# Shaping a nanobody against a 2'-5' RNA ligase

An aspartate in a loop of the target, a 2'-5' RNA ligase from Actinomycetes, is the most distinctive residue of this binding site. In the starting model, the nanobody's CDR1 and CDR3 loops both meet at it.

Target sequence: MRRHLSIALRGPAAEPLERLRQVWDPRMADVVPAHVTLVYPEETLDESLLLERAESRFGEQPPFRLSLGGVFAMDGGVFVRVLDVDGAWAGLRRLLLAPPMVPVDFPPHVTIAHPRTSAQGARCHAALAGRELAGEFRVKEIQFTETGAGSFSVLRQFCLGSARTVSGGADRLQGRFLQ

Starting nanobody: EVQLVESGGGLVQAGGSLRLFCAASGFTFPSYKMAWLRQAPGKRREWVADINIFGAPMYADSVKDRFTISRDNAKNTVSLQMNSLKPEDTAIYFCARRDGQSDRFTARGEEDYDYWGQGTQVTVSS

The two are predicted to dock like this:
């Protein structure tokens, strides 16, 4: 079982992406929705510390933007580049993966077809090469997820910006968003 | 057919430098993470360095700041510049291609690579 901090891509803007994932990797798409990984398990030496940092930092992080970009192939799979419009994806990684964690250098991306679940990578890339996907996403929450053996679970969900609402104030900001 | 051919190995004195090359053919080289691993006598192969499709390198602690991995996607080559060589660097050096079916993101074990070169010997004398 593998555990990630992950950003689900939801709403009407995700529908074209989900259609591509269903065509090219139905096995993965039937289990895991489209998402951008924030932290991989290999970067995490201490899961308890990671989650402690997440609790401390995500409530202070305003919702931010990610947008889709060009299709690319990697290691036998096919992916879409994700633009870190506000720099928040990278900023959160820097905070979460401070020592003793083991950060790995990679850009944000979303999977269309993965070689573990689809043999169609070469055909997928040939069909999609050169395409730019459109879509902008307002990230309002980050999930701690678990995957493996054909299953997917959300173990925990963190609402962004929720720490601004405090007791005794006239205003109260709800800490979760409906999708 | 996927082929990886290493060259540039040899005998060098401690403190010296060597540059290894790996020529790749038979696959879409720019789309694959590539690595160098090494095997000293009587030891398991160990990960030395890798470089992703975006040109971002990673290094084992034992070689950090002494070795530089690079790739040339126009020539389908990976190279390893090795400076300040030590007798402990004596090994057969292998070029390897990332196995995308591996479930490990960092791909630092032998099981994380699906194709290998024949290897090139590096011997560092004291």
């Amino acid at each position: 079982m593998r555990r990630h901090l992950s950003i689900a891509l939801r709403g009407p803007a995700a529908e074209p992406l989900e259609r591509l994932r269903q065509v090219w990797d139905p096995r993965m798409a039937d289990v895991v929705p489209a998402h951008v990984t924030l932290v991989y398990p290999e970067e995490t030496l201490d899961e308890s510390l990671l989650l402690e940092r997440a609790e401390s930092r995500f409530g202070e992080q305003p919702p931010f933007r990610l947008s889709l970009g060009g299709v690319f192939a990697m290691d036998g799979g096919v992916f879409v580049r994700v633009l870190d419009v506000d720099g928040a994806w990278a900023g959160l990684r820097r905070l979460l993966l401070a020592p003793p964690m083991v950060p790995v250098d990679f850009p944000p991306h979303v999977t269309i077809a993965h070689p573990r679940t689809s043999a169609q990578g070469a055909r997928c890339h040939a069909a999609l090469a050169g395409r730019e996907l459109a879509g902008e996403f307002r990230v309002k929450e980050i999930q701690f997820t678990e995957t493996g053996a054909g299953s997917f679970s959300v173990l925990r969900q963190f609402c962004l910006g929720s720490a601004r609402t405090v007791s005794g104030g006239a205003d109260r900001l709800q800490g979760r968003f409906l999708q | 057919e996927v082929q990886l051919v290493e060259s540039g190995g040899g005998l060098v004195q401690a403190g010296g430098s060597l540059r290894l090359f790996c020529a790749a053919s038979g696959f879409t080289f720019p789309s694959y993470k590539m690595a160098w691993l090494r095997q000293a006598p009587g030891k398991r192969r160990e990960w030395v360095a890798d470089i992703n499709i975006f040109g971002a390198p990673m290094y084992a602690d034992s070689v950090k700041d002494r070795f530089t991995i690079s790739r040339d996607n126009a020539k389908n080559t990976v190279s390893l510049q090795m400076n300040s060589l030590k007798p402990e660097d004596t090994a057969i050096y292998f070029c390897a291609r990332r196995d995308g079916q591996s479930d490990r993101f960092t791909a630092r074990g032998e099981e994380d690579y699906d194709y290998w070169g024949q290897g090139t010997q590096v011997t560092v004398s004291s």

Every structure and outcome here comes from computation, and none from measurement. Residues are numbered sequentially along each chain rather than by an antibody scheme.

The aspartate is the target's Asp75. Nearby, the binder's CDR2 covers a hydrophobic patch formed by target Phe72, Met74 and Pro107, while CDR3 reaches across to target Arg2, Tyr40, Glu42 and Val104. Each design makes one change to the baseline, meaning the best design so far, and is compared with it.

## Design 1: K33S

K33S shortens the binder's Lys33 in CDR1, which has a backbone hydrogen bond with target Asp75. The change greatly improves predicted affinity for the target.

Ser33 keeps that bond and adds a side-chain hydrogen bond to Asp75. Elsewhere, binder Phe54 gains contact with target Met74, and binder Asp103 leaves target Arg116. A short hydroxyl side chain probably fits beside the aspartate better than a long, flexible lysine, despite the lysine's complementary charge. K33S joins the baseline.

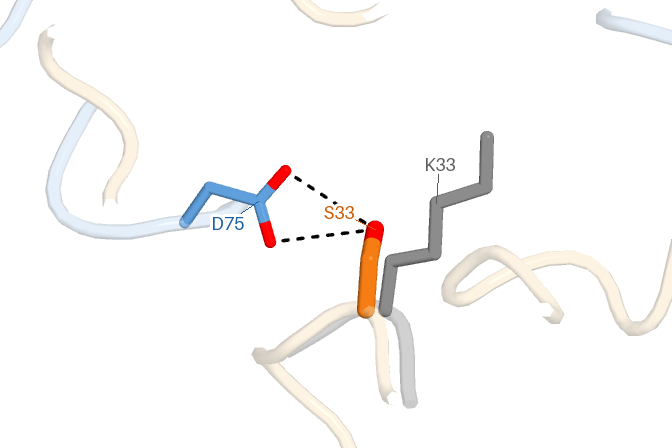
K33S beside target Asp75, with the old side chain in gray, the new one in orange and the target in blue. Only one of the repeated predictions is pictured each time, with dashes for its possible hydrogen bonds; some don't hold up in repeat predictions, and the text doesn't count them.

## Design 2: Q101F

The binder is altered by Q101F, at a CDR3 glutamine that rests against target Pro115. Its modelled grip on the target is thereby loosened considerably.

Phe101 gives up the proline contact and only grazes target His114. The rigid ring seems unable to settle where the flexible, polar glutamine lies, so Gln101 stays.

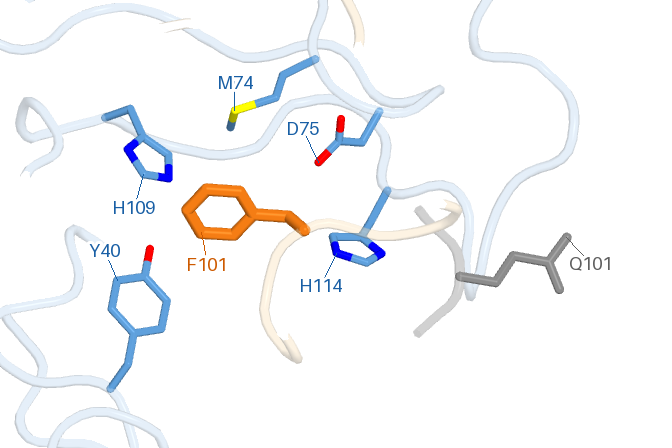
Q101F near target Tyr40, His109 and His114, with the old binder laid onto the new pose.

## Design 3: Q101W

Q101W replaces the same binder glutamine, next to target Pro115, with tryptophan. With this change, the binder is expected to bind the target far less avidly.

Trp101 finds no lasting contact, and the binder shifts on the target. Together with the phenylalanine result, this suggests that the position offers no ready pocket for an aromatic ring.

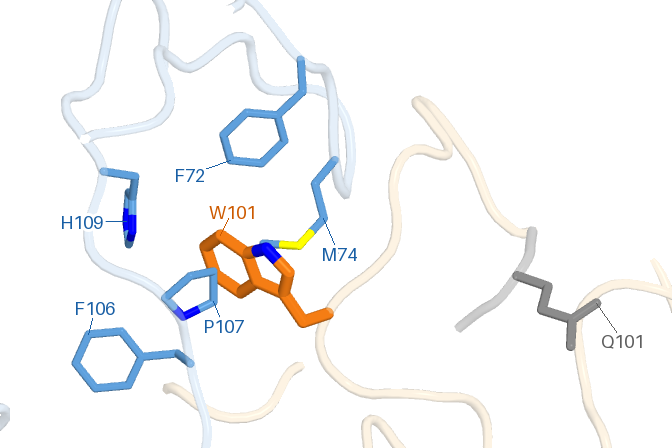
Q101W with target Phe72, Met74, Phe106, Pro107 and His109, the old binder superimposed on the new pose.

## Design 4: G100W

The change is G100W, at a CDR3 glycine that lightly brushes target Asp75, His114 and Pro115. The predicted effect is a much looser hold on the target.

The variant cannot be placed reliably, so its contacts are unknown. Glycine takes little room and permits unusual backbone angles, and this part of the loop may depend on either property.

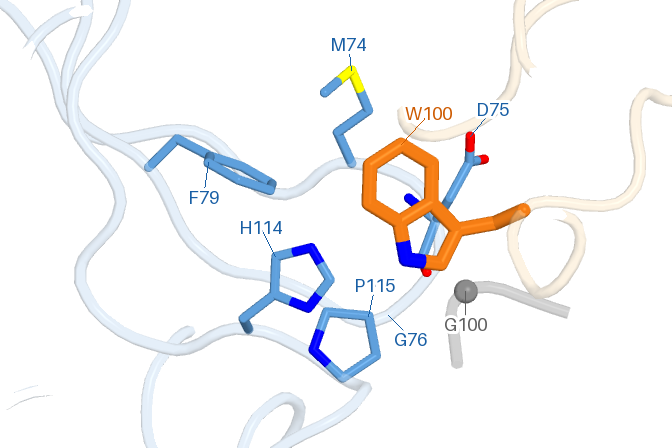
G100W among target residues including Asp75, Phe79, His114 and Pro115.

## Design 5: S33Y

S33Y puts tyrosine in place of binder Ser33, which hydrogen-bonds to target Asp75 through both backbone and side chain. This sharply weakens computed affinity.

Tyr33 retains the backbone bond and leans on Asp75, but the side-chain bond is gone. Binder Arg98 gains a salt bridge to Asp75, and binder Gln101 a backbone hydrogen bond with target Arg116. Meanwhile, binder Phe54 and Phe105 lose target Met74 and Glu42, respectively. The larger residue likely misplaces the hydroxyl and disturbs packing, at a cost the new bonds do not repay.

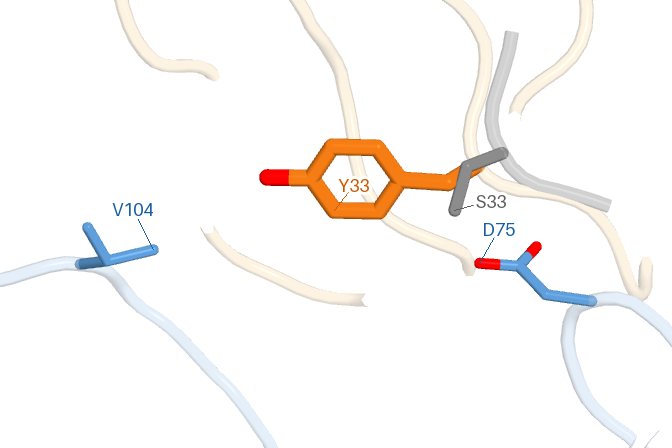
S33Y with target Asp75 and Val104.

## Design 6: R98N

R98N alters the binder's CDR3, where Arg98 lies against target Asp75. The predicted grip becomes much looser.

No dependable model of the complex emerges. Asparagine is shorter and neutral, so it plausibly loses both the reach to Asp75 and the favorable positive charge beside it.

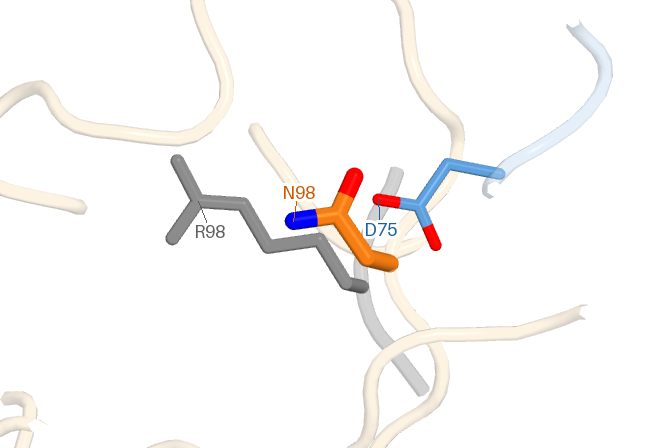
R98N next to target Asp75.

## Design 7: S31F

S31F enlarges a CDR1 serine that touches target Ala73 and shares a backbone-to-backbone hydrogen bond with target Asp75. With phenylalanine here, the binder is predicted to bind far less avidly.

Its position on the target becomes uncertain. A bond between backbones requires the chains to approach closely, and a bulky ring may hold them apart.

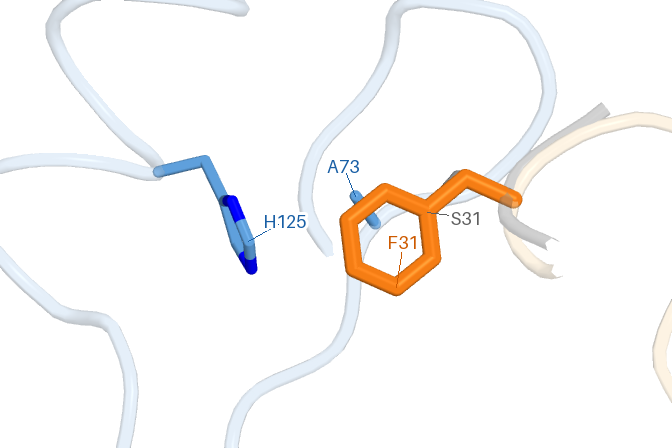
S31F with target Ala73 and His125.

## Design 8: F54R

The change is F54R, in CDR2, where the binder's Phe54 sits on target Phe72, Met74 and Pro107. The modelled hold on the target is far looser.

The prediction settles on no convincing arrangement. Aromatic, methionine and proline side chains make a nonpolar surface, which probably offers little compensation for drawing a charged arginine out of water.

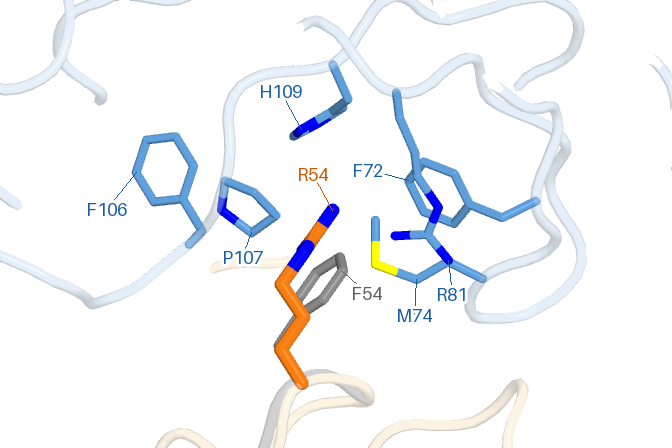
F54R laid onto the earlier design's pose, near target Phe72, Met74, Arg81 and Pro107.

## Design 9: I53L

I53L exchanges the binder's Ile53, a CDR2 residue in contact with target Phe72 and Met74, for its isomer. Predicted affinity falls steeply.

There is no trustworthy pose to explain why. Leucine matches isoleucine in size and hydrophobicity but branches one carbon farther from the backbone, so shape is the likely issue. Even a conservative change can matter greatly in a packed interface.

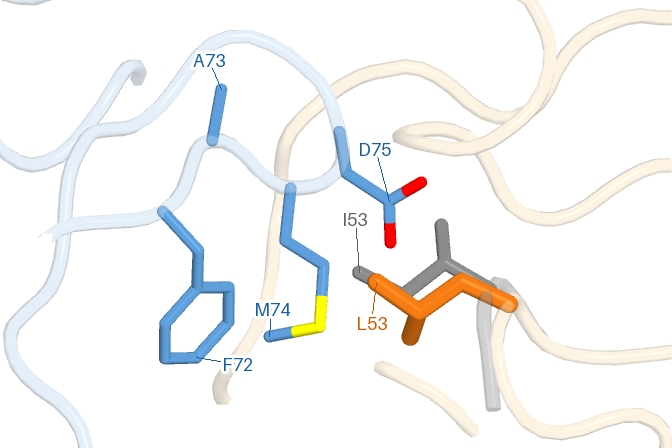
I53L beside target Phe72, Ala73, Met74 and Asp75.

## Design 10: I53F

The binder is altered by I53F, which brings a ring to the position where isoleucine meets target Phe72 and Met74. Its computed grip is greatly loosened.

Again the binding geometry is unresolved. With both leucine and phenylalanine disfavored, hydrophobicity alone appears insufficient, and isoleucine's branching near the backbone may be what fits.

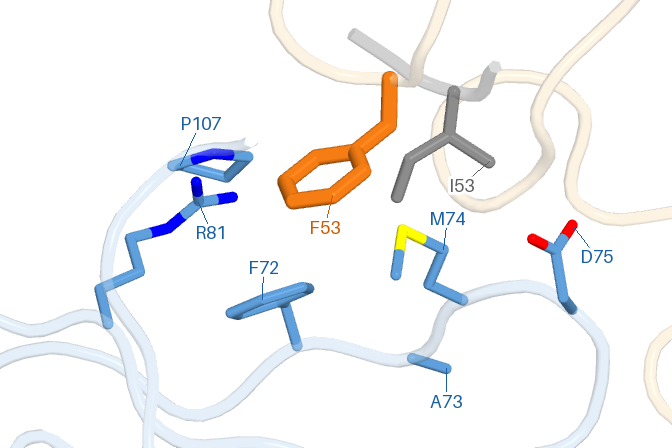
I53F with target residues including Phe72, Met74, Arg81 and Pro107.

## Design 11: F54M

F54M replaces the binder ring that covers target Phe72, Met74 and Pro107 with a flexible, nonpolar chain. With it, the binder is expected to bind less avidly.

Met54 keeps only Pro107, and binder Thr106 stops packing against target Glu42. The penalty is smaller than with arginine, which suggests that nonpolar character does part of the job, while a broad ring is needed to span the patch.

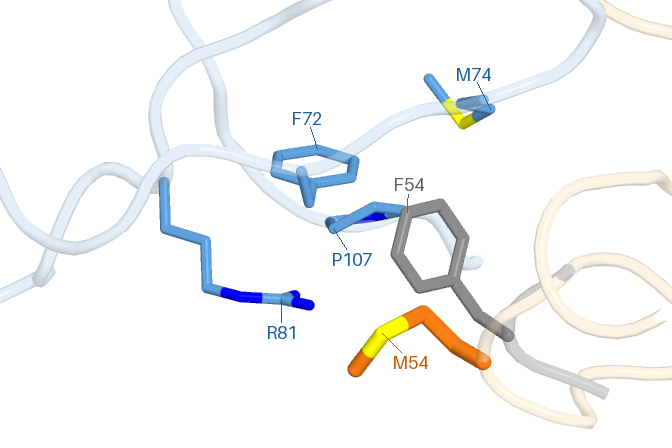
F54M with target Phe72, Met74, Arg81 and Pro107.

## Design 12: S31M

The change is S31M, at the CDR1 serine lying against target Ala73 and bonded to the backbone of target Asp75. The effect on the predicted hold is a severe loosening.

The model gives no reliable placement. Flexible methionine fares poorly just as rigid phenylalanine does, pointing to limited room at this position.

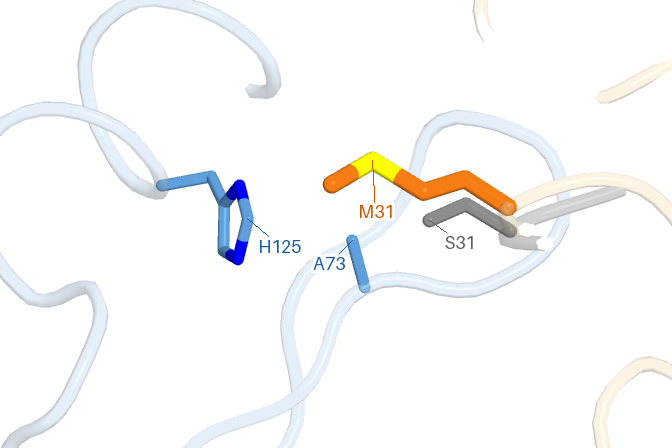
S31M near target Ala73 and His125.

## Design 13: Y32P

Y32P introduces proline at binder Tyr32, which in the baseline presses against target Asp75 and Gly76. The change greatly weakens modelled affinity.

No clear bound arrangement is found. Proline removes the aromatic surface and restricts the backbone between binder Ser31 and Ser33, both hydrogen-bonded to Asp75. Either effect could be responsible.

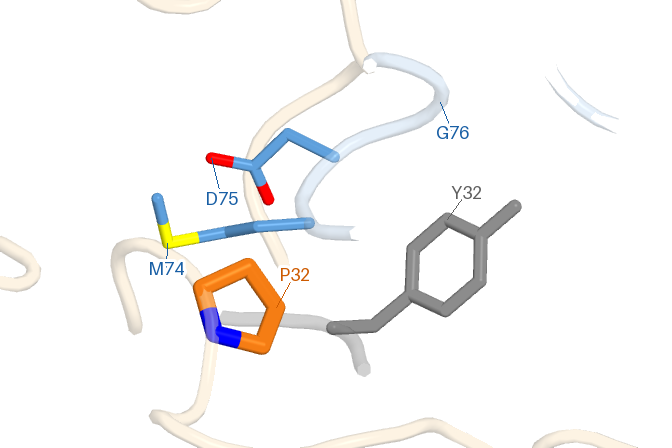
Y32P beside target Met74, Asp75 and Gly76.

## Design 14: T106I

T106I alters a CDR3 threonine that touches target Glu42 and has a backbone hydrogen bond with it. The binder's predicted grip is thereby tightened.

Ile106 still lies against Glu42 and now reaches target Val104, although the hydrogen bond disappears, as does the packing of binder Phe105 against Glu42. Isoleucine preserves threonine's branching while adding nonpolar surface, which probably suits the valine. T106I is carried forward with K33S.

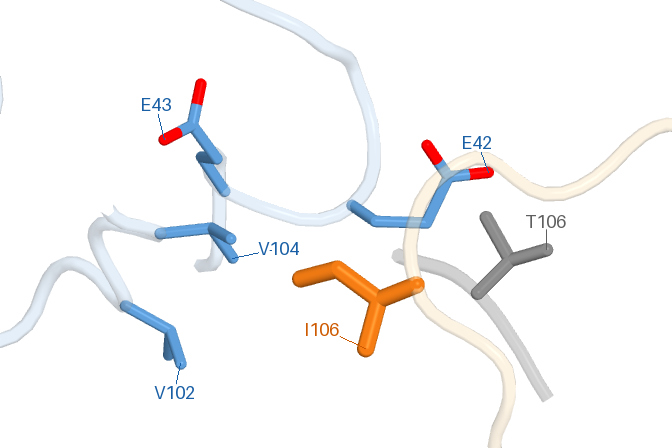
T106I with target Glu42, Glu43, Val102 and Val104, the old binder laid onto the new pose.

## Design 15: N52E

N52E replaces a CDR2 asparagine that hydrogen-bonds to the backbone of target Asp105. With glutamate, the binder is predicted to bind much less avidly.

The complex can no longer be modelled with confidence. Glutamate is longer, lacks the amide's hydrogen-bond donor and would bring negative charge near an aspartate, any of which might account for the loss.

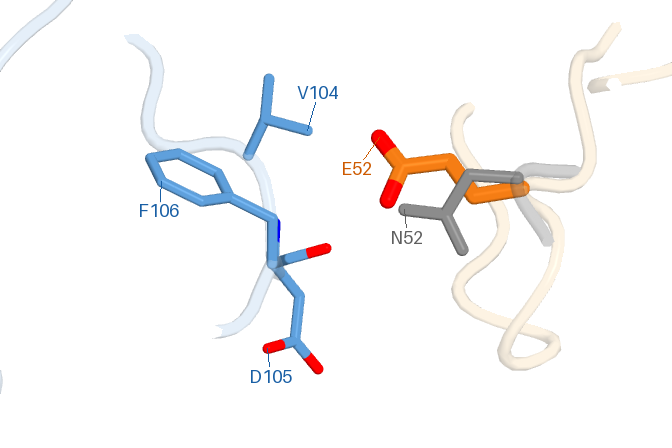
N52E placed on the earlier design's pose, beside target Val104, Asp105 and Phe106.

## Design 16: D99G

The change is D99G, removing a CDR3 side chain that has no consistent contact with the target. The computed hold on the target is tighter.

Gly99 itself only skims target Asp75, but contacts change along the loop. Binder Asp103 now meets target Arg116, binder Arg104 meets target Arg2, and binder Phe105 meets target Met74, while binder Gln101 leaves target Pro115. Glycine may let CDR3 settle more closely, and removing a negative charge near Asp75 may also help. D99G enters the baseline.

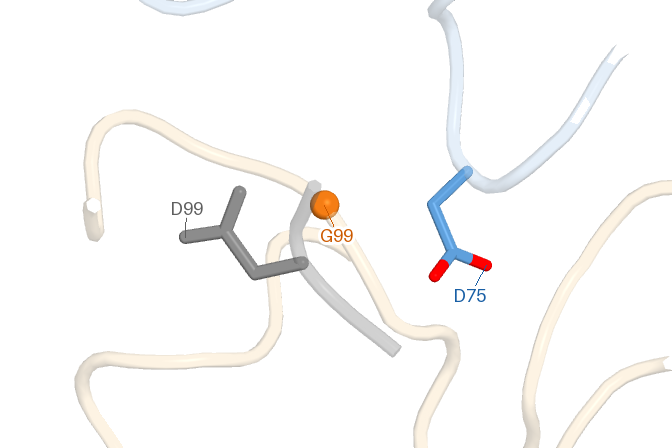
D99G near target Asp75.

## Design 17: R104D

R104D reverses the charge of binder Arg104, a CDR3 residue that contacts target Arg2 and Glu42. This weakens predicted affinity.

Asp104 forms a salt bridge with target Arg2, hydrogen-bonds to target His4 and touches target Tyr40. Its neighbor Asp103 gains bonds to target His114 and Arg116. However, the new carboxylate sits close to the negative Glu42, and binder Arg108 loses its hydrogen bond to that residue's backbone. These costs apparently outweigh the gains, so Arg104 stays.

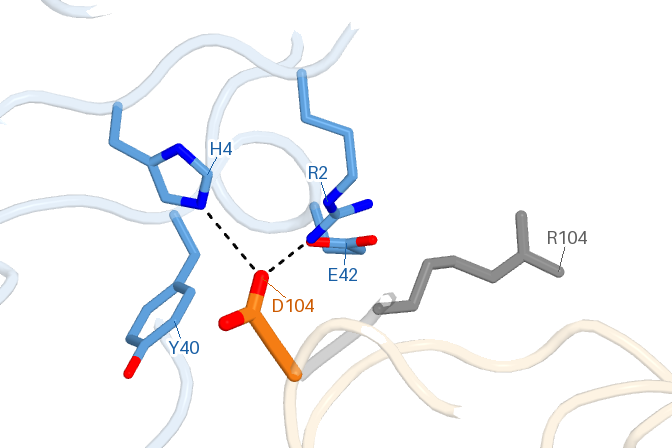
R104D among target Arg2, His4, Tyr40 and Glu42.

## Design 18: S33F

The binder is altered by S33F, at the serine whose backbone and hydroxyl both bond to target Asp75. Its modelled grip is loosened by a wide margin.

Phe33 keeps the backbone bond and contacts target Met74 and Asp75, and binder Arg98 gains a salt bridge to Asp75. Yet the hydroxyl bond is lost, binder Tyr32 leaves target Gly76, and binder Phe54 leaves target Met74 and Phe106. As with tyrosine, a ring here seems to gain its contacts at its neighbors' expense.

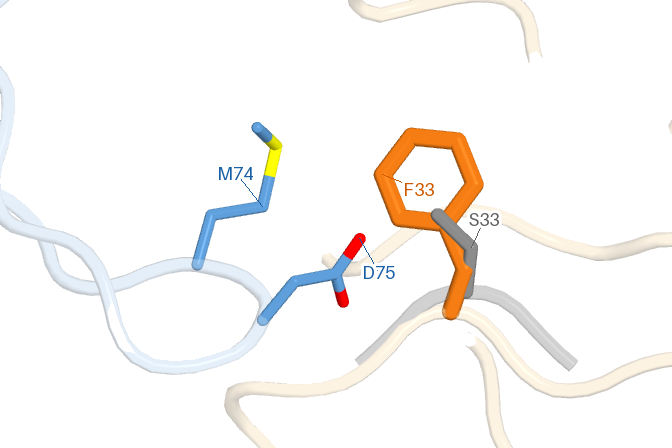
S33F with target Met74 and Asp75.

## What this target wants from a binder

The best design of the series combines K33S, D99G and T106I. It ranks far above the start in predicted binding, and its interface is modelled with confidence.

Its sequence: EVQLVESGGGLVQAGGSLRLFCAASGFTFPSYSMAWLRQAPGKRREWVADINIFGAPMYADSVKDRFTISRDNAKNTVSLQMNSLKPEDTAIYFCARRGGQSDRFIARGEEDYDYWGQGTQVTVSS

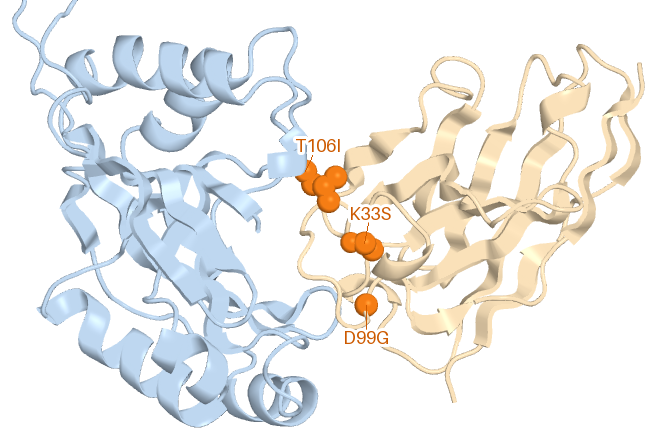
The whole final complex, with the target in pale blue, the binder in pale orange and the side chains that differ from the start as orange spheres.

Around target Asp75, the predictions favor a close, hydrogen-bonded fit. The binder provides it with small serines at 31 and 33, Tyr32 between them, and the long, positive Arg98 alongside. On the patch of target Phe72, Met74 and Pro107, they favor the particular shapes of binder Ile53 and Phe54, with the neutral amide of Asn52 bonding to the target backbone nearby.

In CDR3, the preferred residues are glycines at 99 and 100, glutamine over an aromatic at 101, and a nonpolar isoleucine at 106 against target Val104. Binder Asp103 forms a salt bridge with target Arg2, and binder Phe105 nestles among target Tyr40, Met74, Phe106 and His109, although no design tests either position.

The predictions argue against bulk at binder positions 31, 33 and 100, proline at 32, reshaping 53 or 54, and acids at 52 or 104, where target carboxylates lie close. They favor a new contact chiefly when the surrounding fit survives it.